Designing a minibinder against a bacterial YdhG-like domain-containing protein

The binder covers a surface made mostly of loops on its target, a bacterial YdhG-like domain-containing protein. The site takes in the N-terminal segment, a loop presenting a tyrosine, a polar stretch of strand, and a patch of proline and glycine.

Target sequence: MNSAKPTTMQEYFAEFPAEVQQLLERIRASIKAAVPEATETIGYGIPTFKLNGKNLVHFGAFKNHIGFYPTPDGIKEFEQELSQYQNAKGSVQFPLSEPFPMDLILRMTEFRKKKLLEKVK

The starting design is a helical minibinder of 91 residues: MTIDEIEDEIEEAHENFISDAFPILGKKLIRKYAGKFGFIKDYGIKELKKLRKKIVKNLSKKDKKEVNKLFDKLEERVKELEKEKKEVKKQ

Predicted starting complex, target first:
Amino acid sequence: MNSAKPTTMQEYFAEFPAEVQQLLERIRASIKAAVPEATETIGYGIPTFKLNGKNLVHFGAFKNHIGFYPTPDGIKEFEQELSQYQNAKGSVQFPLSEPFPMDLILRMTEFRKKKLLEKVK
Amino acid sequence: MTIDEIEDEIEEAHENFISDAFPILGKKLIRKYAGKFGFIKDYGIKELKKLRKKIVKNLSKKDKKEVNKLFDKLEERVKELEKEKKEVKKQ
């Protein structure tokens, strides 16, 4: 049933070229360092971090970009900085042909963490 | 059930569908869900039926039969949960 679907981030990363795999690992490590409490899993077929049982962020690699999924409130909060990238209600695309904006990703992730902790209360 | 719990159940239903359908649909499924992550809990039955039409349109007869069974299950569950969400909001 799941024989072809990755079940861990490491399995997911392994299907991509070395350069993309290294970038994906940097993203994983950076988010984990910023939110050590988050757990790693695969959601919707892509790398997913969860915090307190809720989806924190998702990310994945595509032919020409990294997709990042900080939820609609994350996209809206960072709208000005994201205007230079292709984005939709719940997603943003970071071209592989450009430097990856790790600081932006981490600030979006911190925003999501804050929002999730607010809901717990 | 609370609204948050219902929304978690909706997300779980979509995740289970993706897991079950991935062997048949692969990356096509992920691409069709791209842009919906993070608000999939608001991805209602109307939008789901639109997605279903796009996905099954070009499948083989065999794949269409199997994928339609999975969509039937997903649609039934999402419909139940949307109804429950509306009931809770009235209270």

At the start, the binder's first helix sets Phe22 against target Ala4, Lys5 and Pro6, and Glu15 and Ile18 against target Tyr44. Binder Asp8 forms a salt bridge with target Lys54, and binder Glu11 hydrogen bonds to target Asn55. From the second helix, Phe37 also meets target Tyr44, while Phe39 rests on target Pro72 and Gly90.

All structures and binding outcomes here are computed predictions, with no experiment behind them. Every edit is in the binder, and each mutant is made from and compared with the best design so far, called the template.

The Glu15Ala+Phe37Asp mutant's predicted interaction loses strength against the template. Both original side chains lie against target Tyr44, and the mutant has no reliable bound position. Shortening one and swapping the other's ring for a charge probably strips cover from the tyrosine, though either edit could be responsible.

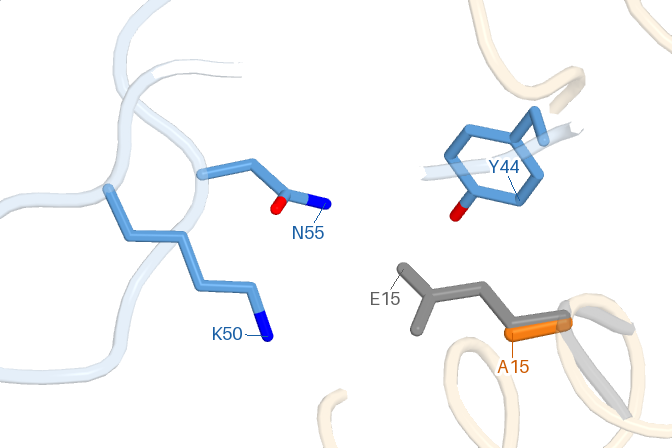
Glu15Ala overlaid on the template's pose near target Tyr44, Lys50 and Asn55, with the old side chain gray, the new one orange and target residues blue. In every panel, a dashed line is a polar contact in that particular model; the text follows the consensus of the predictions, so the two can differ.

The Asp20Asn+Phe39Asp mutant's predicted affinity for the target decreases. It cannot be placed on the target with confidence. Binder Asp20 has no consistent contact to lose, so the likelier cause is at position 39, where a small carboxylate replaces the ring covering target Pro72 and Gly90.

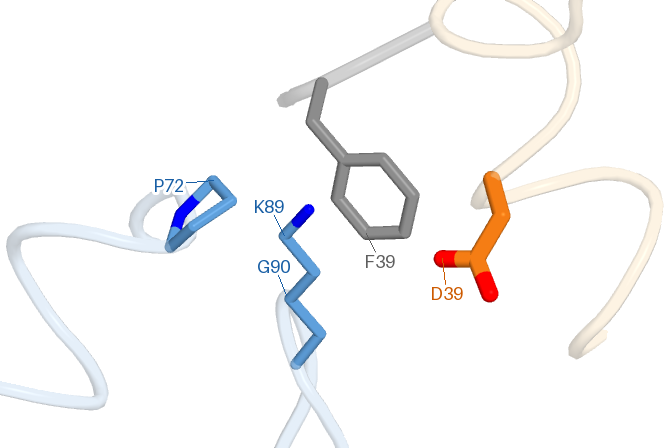
Phe39Asp overlaid on the template's pose, with target Pro72, Lys89 and Gly90.

Judged against the template, Ile3Leu+Ile18Ser confers diminished binding in the prediction. Binder Ile3 makes no lasting contact with the target, whereas Ile18 leans on target Tyr44. The mutant's binding mode is uncertain, but a small, polar serine would presumably offer that ring much less hydrophobic surface.

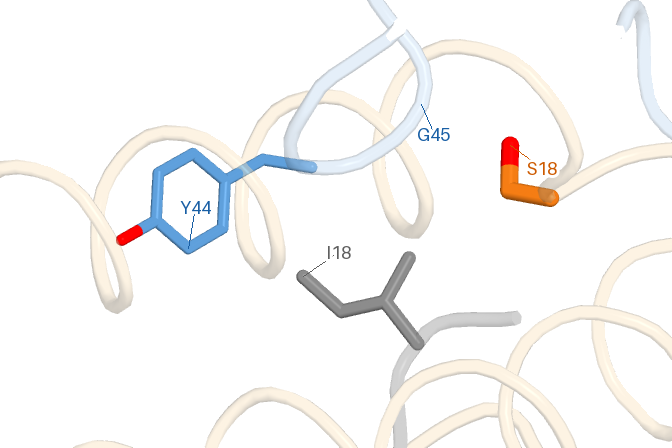
Ile18Ser overlaid on the template's pose, beside target Tyr44 and Gly45.

For Glu15Leu+Phe39Tyr, the prediction is a setback. In the template, binder Glu15 touches target Tyr44 and binder Phe39 touches target Pro72 and Gly90. Leucine removes a polar tip, and tyrosine adds a hydroxyl that needs room and a partner. With no dependable model of this complex, it is unclear which matters.

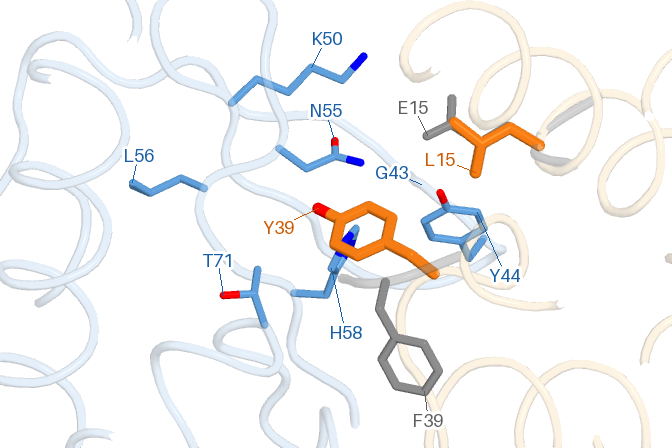
Phe39Tyr and Glu15Leu overlaid on the template's pose, near target Tyr44, Asn55, His58 and Thr71.

The Asp20Met+Ile30Tyr mutant's modelled interaction keeps about the strength of the template. Binder position 20 still has no regular partner. Ile30 only grazes target Tyr44 and Gly45, while the larger Tyr30 settles against that glycine, but binder Phe37 loses its contact with target Tyr44. Gain and loss may cancel, and the starting design remains the template.

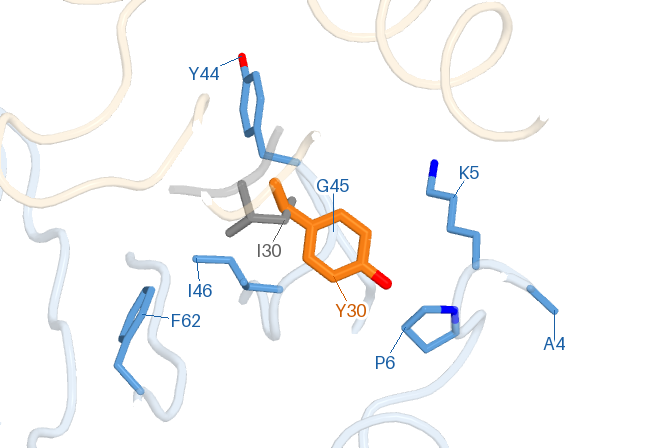
Ile30Tyr with target residues including Pro6, Tyr44, Gly45 and Ile46.

The Phe22Trp+Phe37Leu mutant's predicted affinity increases greatly. Binder Trp22 keeps the packing on target Ala4, Lys5 and Pro6, extends to Gly45, and hydrogen bonds to the backbone of Ser3. Binder Leu37 only brushes target Tyr44. Elsewhere, binder Glu11 gains a salt bridge to target Lys50, the backbone of binder Pro23 bonds to target Asn2, and binder Arg31 bonds to the backbone of target Gly45. Tryptophan is the plausible driver, since its indole offers a broader face and an NH donor that phenylalanine lacks, but the edits are not tested separately. Both go into the new template.

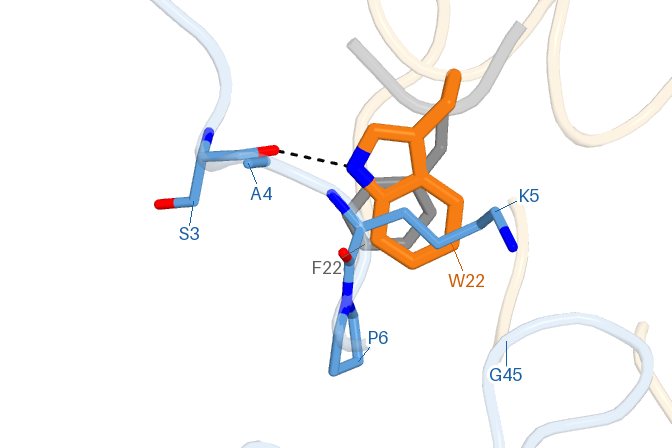
Phe22Trp with target Ser3, Ala4, Lys5, Pro6 and Gly45.

Compared with the template, Ile18Val+Ile24Asn confers greatly diminished predicted binding. No trustworthy bound arrangement emerges. Valine is a carbon shorter than binder Ile18 and may fall short of target Tyr44. Binder Ile24 only skims target Asn2, but an asparagine there could unsettle the end of the first helix.

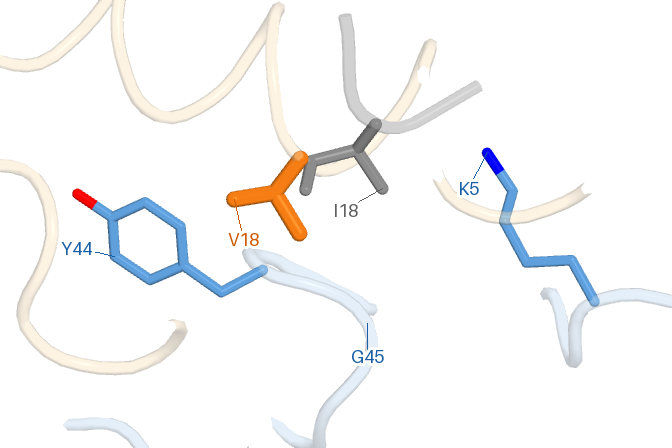
Ile18Val with target Lys5, Tyr44 and Gly45.

Leu37Phe+Gly38Ile comes out as a predicted improvement. Binder Leu37 and Gly38 hardly reach target Tyr44. The restored Phe37 lies against it again, and Ile38 contacts target Tyr44, His58 and Tyr69. Together they seem to fill space beside these rings that leucine and glycine leave open. This mutant becomes the template, with Trp22, Phe37 and Ile38.

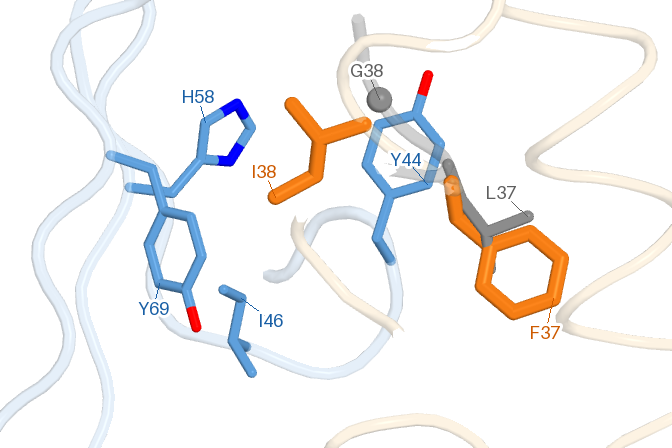
Gly38Ile and Leu37Phe with target Tyr44, Ile46, His58 and Tyr69.

The Gly35Met+Ile38Asp mutant's computed interaction is weaker than the template's. Where binder Gly35 scarcely meets target Tyr69, Met35 spreads over target Ile46, Gly67, Phe68, Tyr69 and Ser91. Asp38 keeps the isoleucine's neighbors and adds hydrogen bonds to target Asn55 and His58. Although binder Tyr43 leaves target Lys89, the contacts mostly grow and do not explain the result. One possibility is that pulling a carboxylate out of water and in among aromatic rings costs more than its bonds repay.

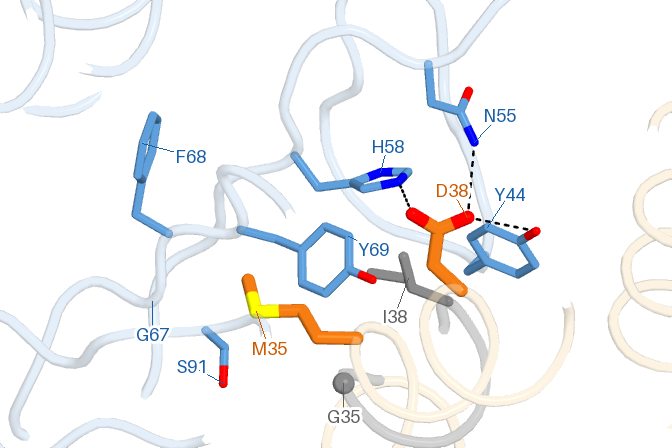
Ile38Asp and Gly35Met with target residues including Tyr44, Asn55, His58 and Tyr69.

The Trp22Tyr+Phe39Asp mutant's expected affinity decreases. Binder Tyr22 still covers target Ala4, Lys5 and Pro6, but lacks the tryptophan's bond to Ser3 and its reach to Gly45. Binder Asp39 bonds to the backbone of target Gly90, giving up the phenyl ring's packing on target Tyr69, Thr71, Pro72 and Gly90. Binder Glu15 and Arg31 also lose their bonds to the target backbone, so the cost may be spread across the interface.

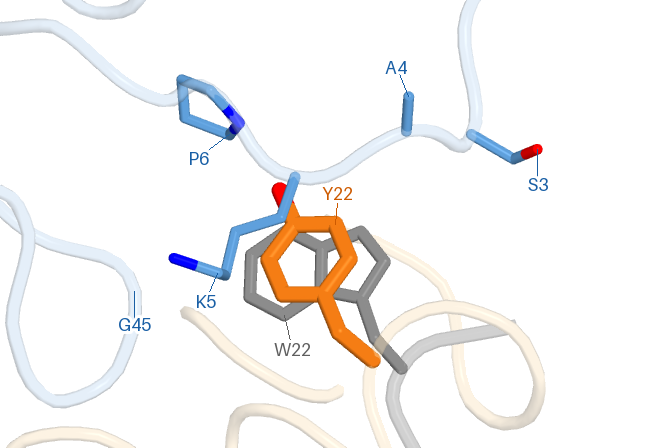
Trp22Tyr with target Ser3, Ala4, Lys5, Pro6 and Gly45.

Against the template, Ile18Leu+Phe39Tyr is predicted to diminish binding. Binder Leu18 keeps target Tyr44 but loses Lys5, and binder Tyr39 retains only target Pro72 from the phenylalanine's patch. Both edits are conservative, yet both narrow the contact, which suggests that exact shape matters at one or both positions.

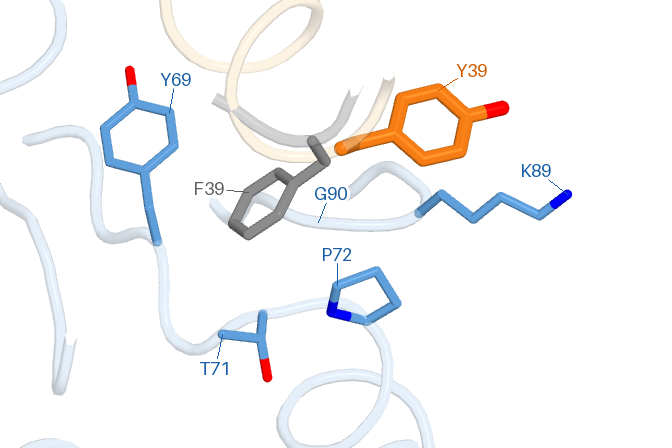
Phe39Tyr with target Tyr69, Thr71, Pro72, Lys89 and Gly90.

For Glu15Ile+Ile38Met, the computed result is a large setback. Binder Ile15 still touches target Tyr44, but the glutamate's hydrogen bond to that residue's backbone and its contact with target Gly43 are gone. Met38 meets the same target rings as Ile38, and binder Glu11 picks up a bond to target Tyr44. The lost backbone bond is the visible suspect, though the more flexible methionine may contribute.

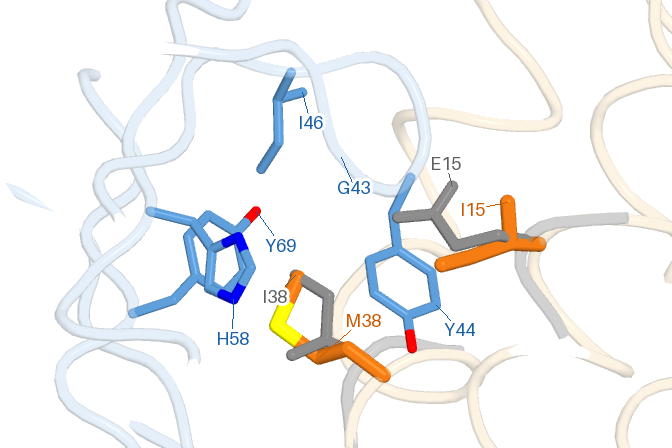
Ile38Met and Glu15Ile with target Gly43, Tyr44, Ile46, His58 and Tyr69.

The Glu7Asn+Glu15Gly mutant's modelled interaction loses strength against the template. Binder position 7 has no persistent contact before or after. Gly15 gives up everything the glutamate does at target Gly43 and Tyr44, and glycine also tends to destabilize a helix, making this the more probable source of the loss.

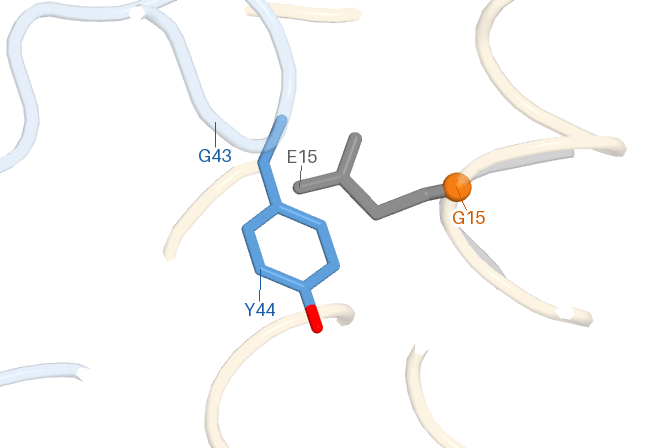
Glu15Gly with target Gly43 and Tyr44.

The Glu11Ile+Gly26Lys mutant's predicted affinity falls sharply. Isoleucine cannot reproduce the hydrogen bond from binder Glu11 to target Asn55. In the binder's loop, Lys26 makes as little contact with target Asn2 as the glycine does, but the backbone bonds to Asn2 shift from binder Pro23 and Ile24 to Trp22 and Leu25. A lost polar partner, a strained turn or both could account for the drop.

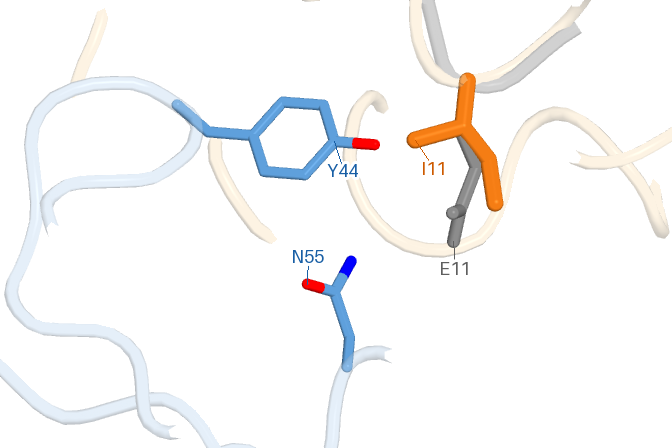
Glu11Ile with target Tyr44 and Asn55.

Judged against the template, Lys27Arg+Arg31Glu confers much poorer modelled binding. Binder Arg27 preserves the salt bridge to the target's own Glu15 and adds contact with target Tyr12. Binder Arg31 pairs with that same glutamate, lies along target Tyr12 and Ile46, and bonds to the backbone of target Gly45, whereas Glu31 merely touches target Phe62. Binder Phe37 also slips off target Tyr44. Reversing the charge beside an acidic residue is the likely main cause.

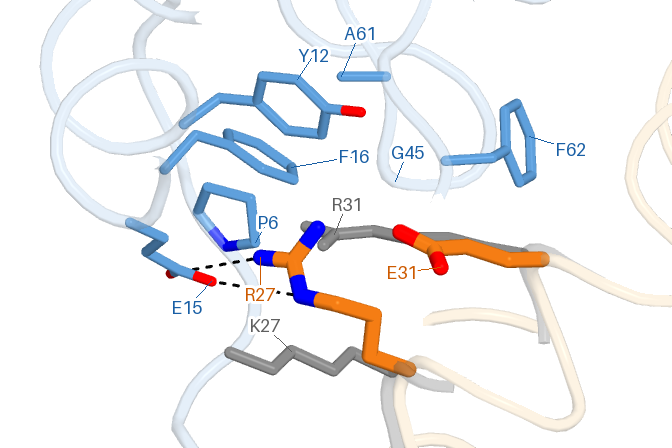
Arg31Glu and Lys27Arg with target residues including Tyr12, Glu15, Gly45 and Phe62.

Asp4Trp+Ile38Thr amounts to a predicted improvement. Binder Asp4 is almost out of reach of target Lys54, while Trp4 lies against it, as indoles often do along a lysine's hydrocarbon stem. Thr38, uncharged and beta-branched like isoleucine, keeps target His58 and Tyr69 but releases Tyr44. Binder Glu7 gains a salt bridge to target Lys54, and binder Arg31 and Tyr43 reach target Phe62 and Pro72, respectively. Neither edit can take the credit alone, and both join the template.

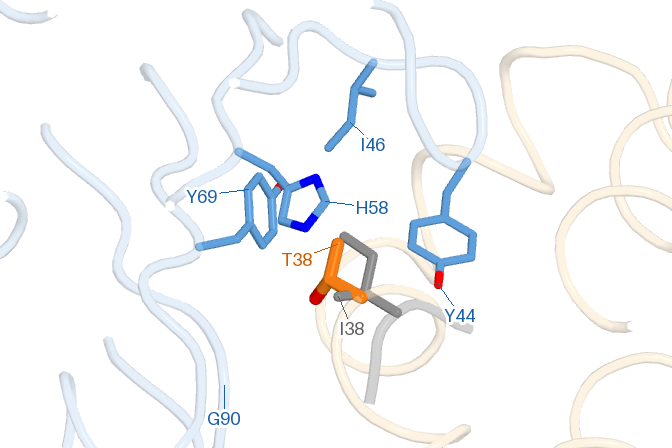
Ile38Thr with target Tyr44, Ile46, His58, Tyr69 and Gly90.

The Lys27Pro+Phe39Asp mutant's predicted interaction is far weaker than the template's. Binder Pro27 trades the salt bridge with target Glu15 for contact with target Asn2, and may distort the second helix. Asp39 keeps target Pro72 but loses Lys89 and Gly90, and binder Tyr43 comes away from target Pro72 and Lys89. That helix appears to loosen in two places at once.

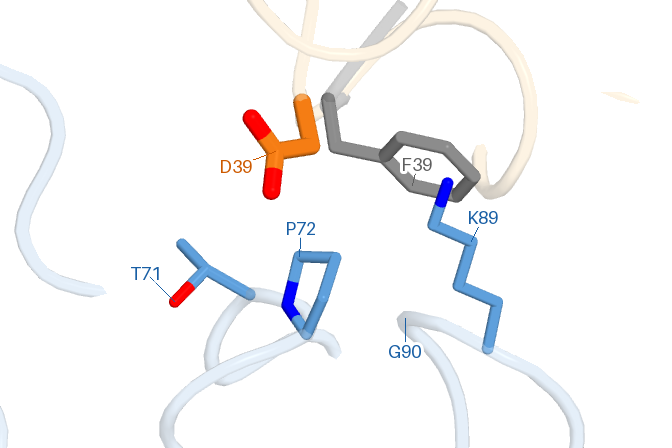
Phe39Asp with target Thr71, Pro72, Lys89 and Gly90.

The Glu15Gln+Trp22Gln mutant's computed affinity decreases steeply. Its placement is too uncertain to read new contacts from. Glutamine can form hydrogen bonds, but lacks the broad ring that binder Trp22 lays over target Ala4, Lys5 and Pro6. At position 15, a neutral amide may also bond less well to the backbone of target Tyr44.

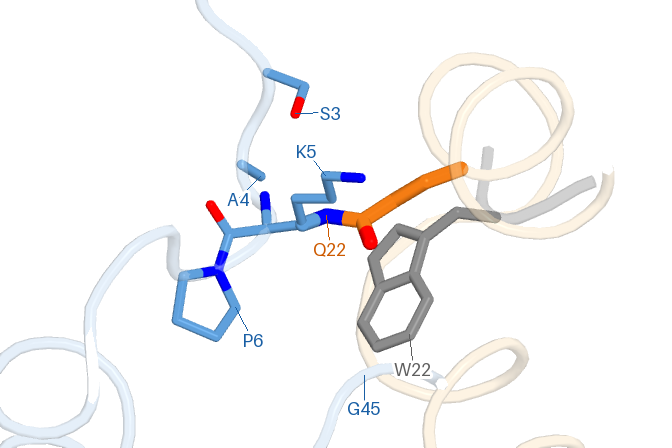
Trp22Gln with target Ser3, Ala4, Lys5, Pro6 and Gly45.

Relative to the template, Trp22Glu+Phe39Glu confers greatly reduced binding in the prediction. Of the tryptophan's partners, binder Glu22 retains only target Lys5. Binder Glu39 keeps target Lys89 and Gly90 and bonds to the glycine's backbone, but leaves Pro72. The salt bridges from binder Glu7 and Glu11 vanish too. Even with target lysines nearby, acidic side chains seem poor substitutes for these rings.

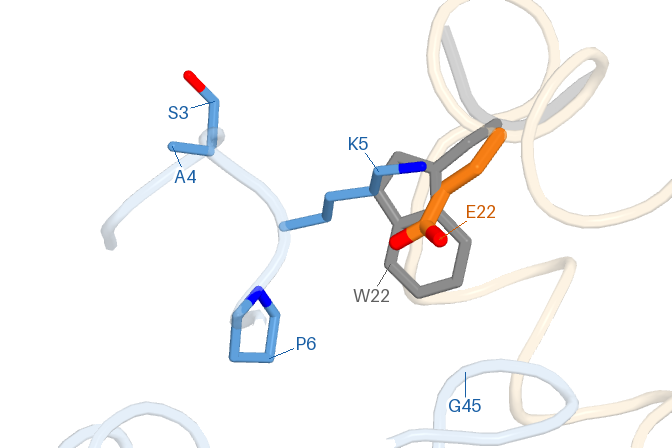
Trp22Glu with target Ser3, Ala4, Lys5, Pro6 and Gly45.

The best design overall is the template produced by Asp4Trp+Ile38Thr. It differs from the start by Asp4Trp+Phe22Trp+Gly38Thr, has a confidently modelled interface, and is predicted to bind far better.

Final sequence: MTIWEIEDEIEEAHENFISDAWPILGKKLIRKYAGKFTFIKDYGIKELKKLRKKIVKNLSKKDKKEVNKLFDKLEERVKELEKEKKEVKKQ

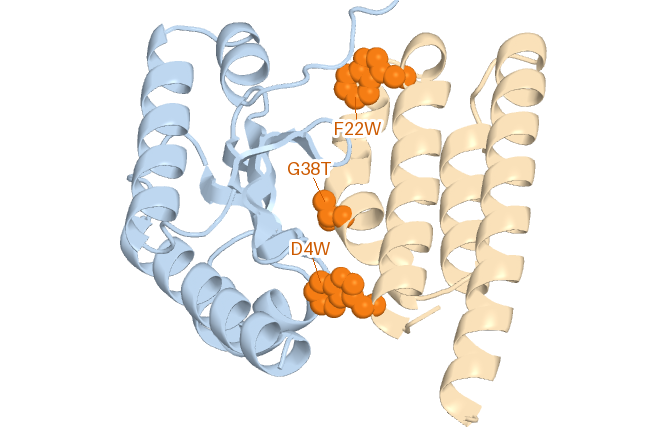
The whole final complex, with the target pale blue, the binder pale orange and the side chains that differ from the start as orange spheres.

Because every mutant carries paired edits, preferences at single positions are inferences. The predictions favor tryptophan at binder position 22, to cover the target's N-terminal segment and bond to its backbone, and phenylalanine at 39, over target Pro72 and Gly90. Around target Tyr44 they favor binder Glu15 for its backbone hydrogen bond, with Ile18 and Phe37 for packing, although leucine at 37 is tolerated alongside Trp22. Binder position 38 appears to suit a compact, uncharged, beta-branched residue, threonine or isoleucine, against target His58 and Tyr69.

The favored polar pattern puts binder Lys27 and Arg31 opposite target Glu15, binder Glu11 by target Lys50 and Asn55, and binder Glu7 and Asp8, joined by Trp4, around target Lys54. The predictions argue against acids at binder positions 22, 31 and 37 to 39, against replacing the glutamates at 11 and 15, and against assuming that close relatives can stand in for Ile18 or Phe39.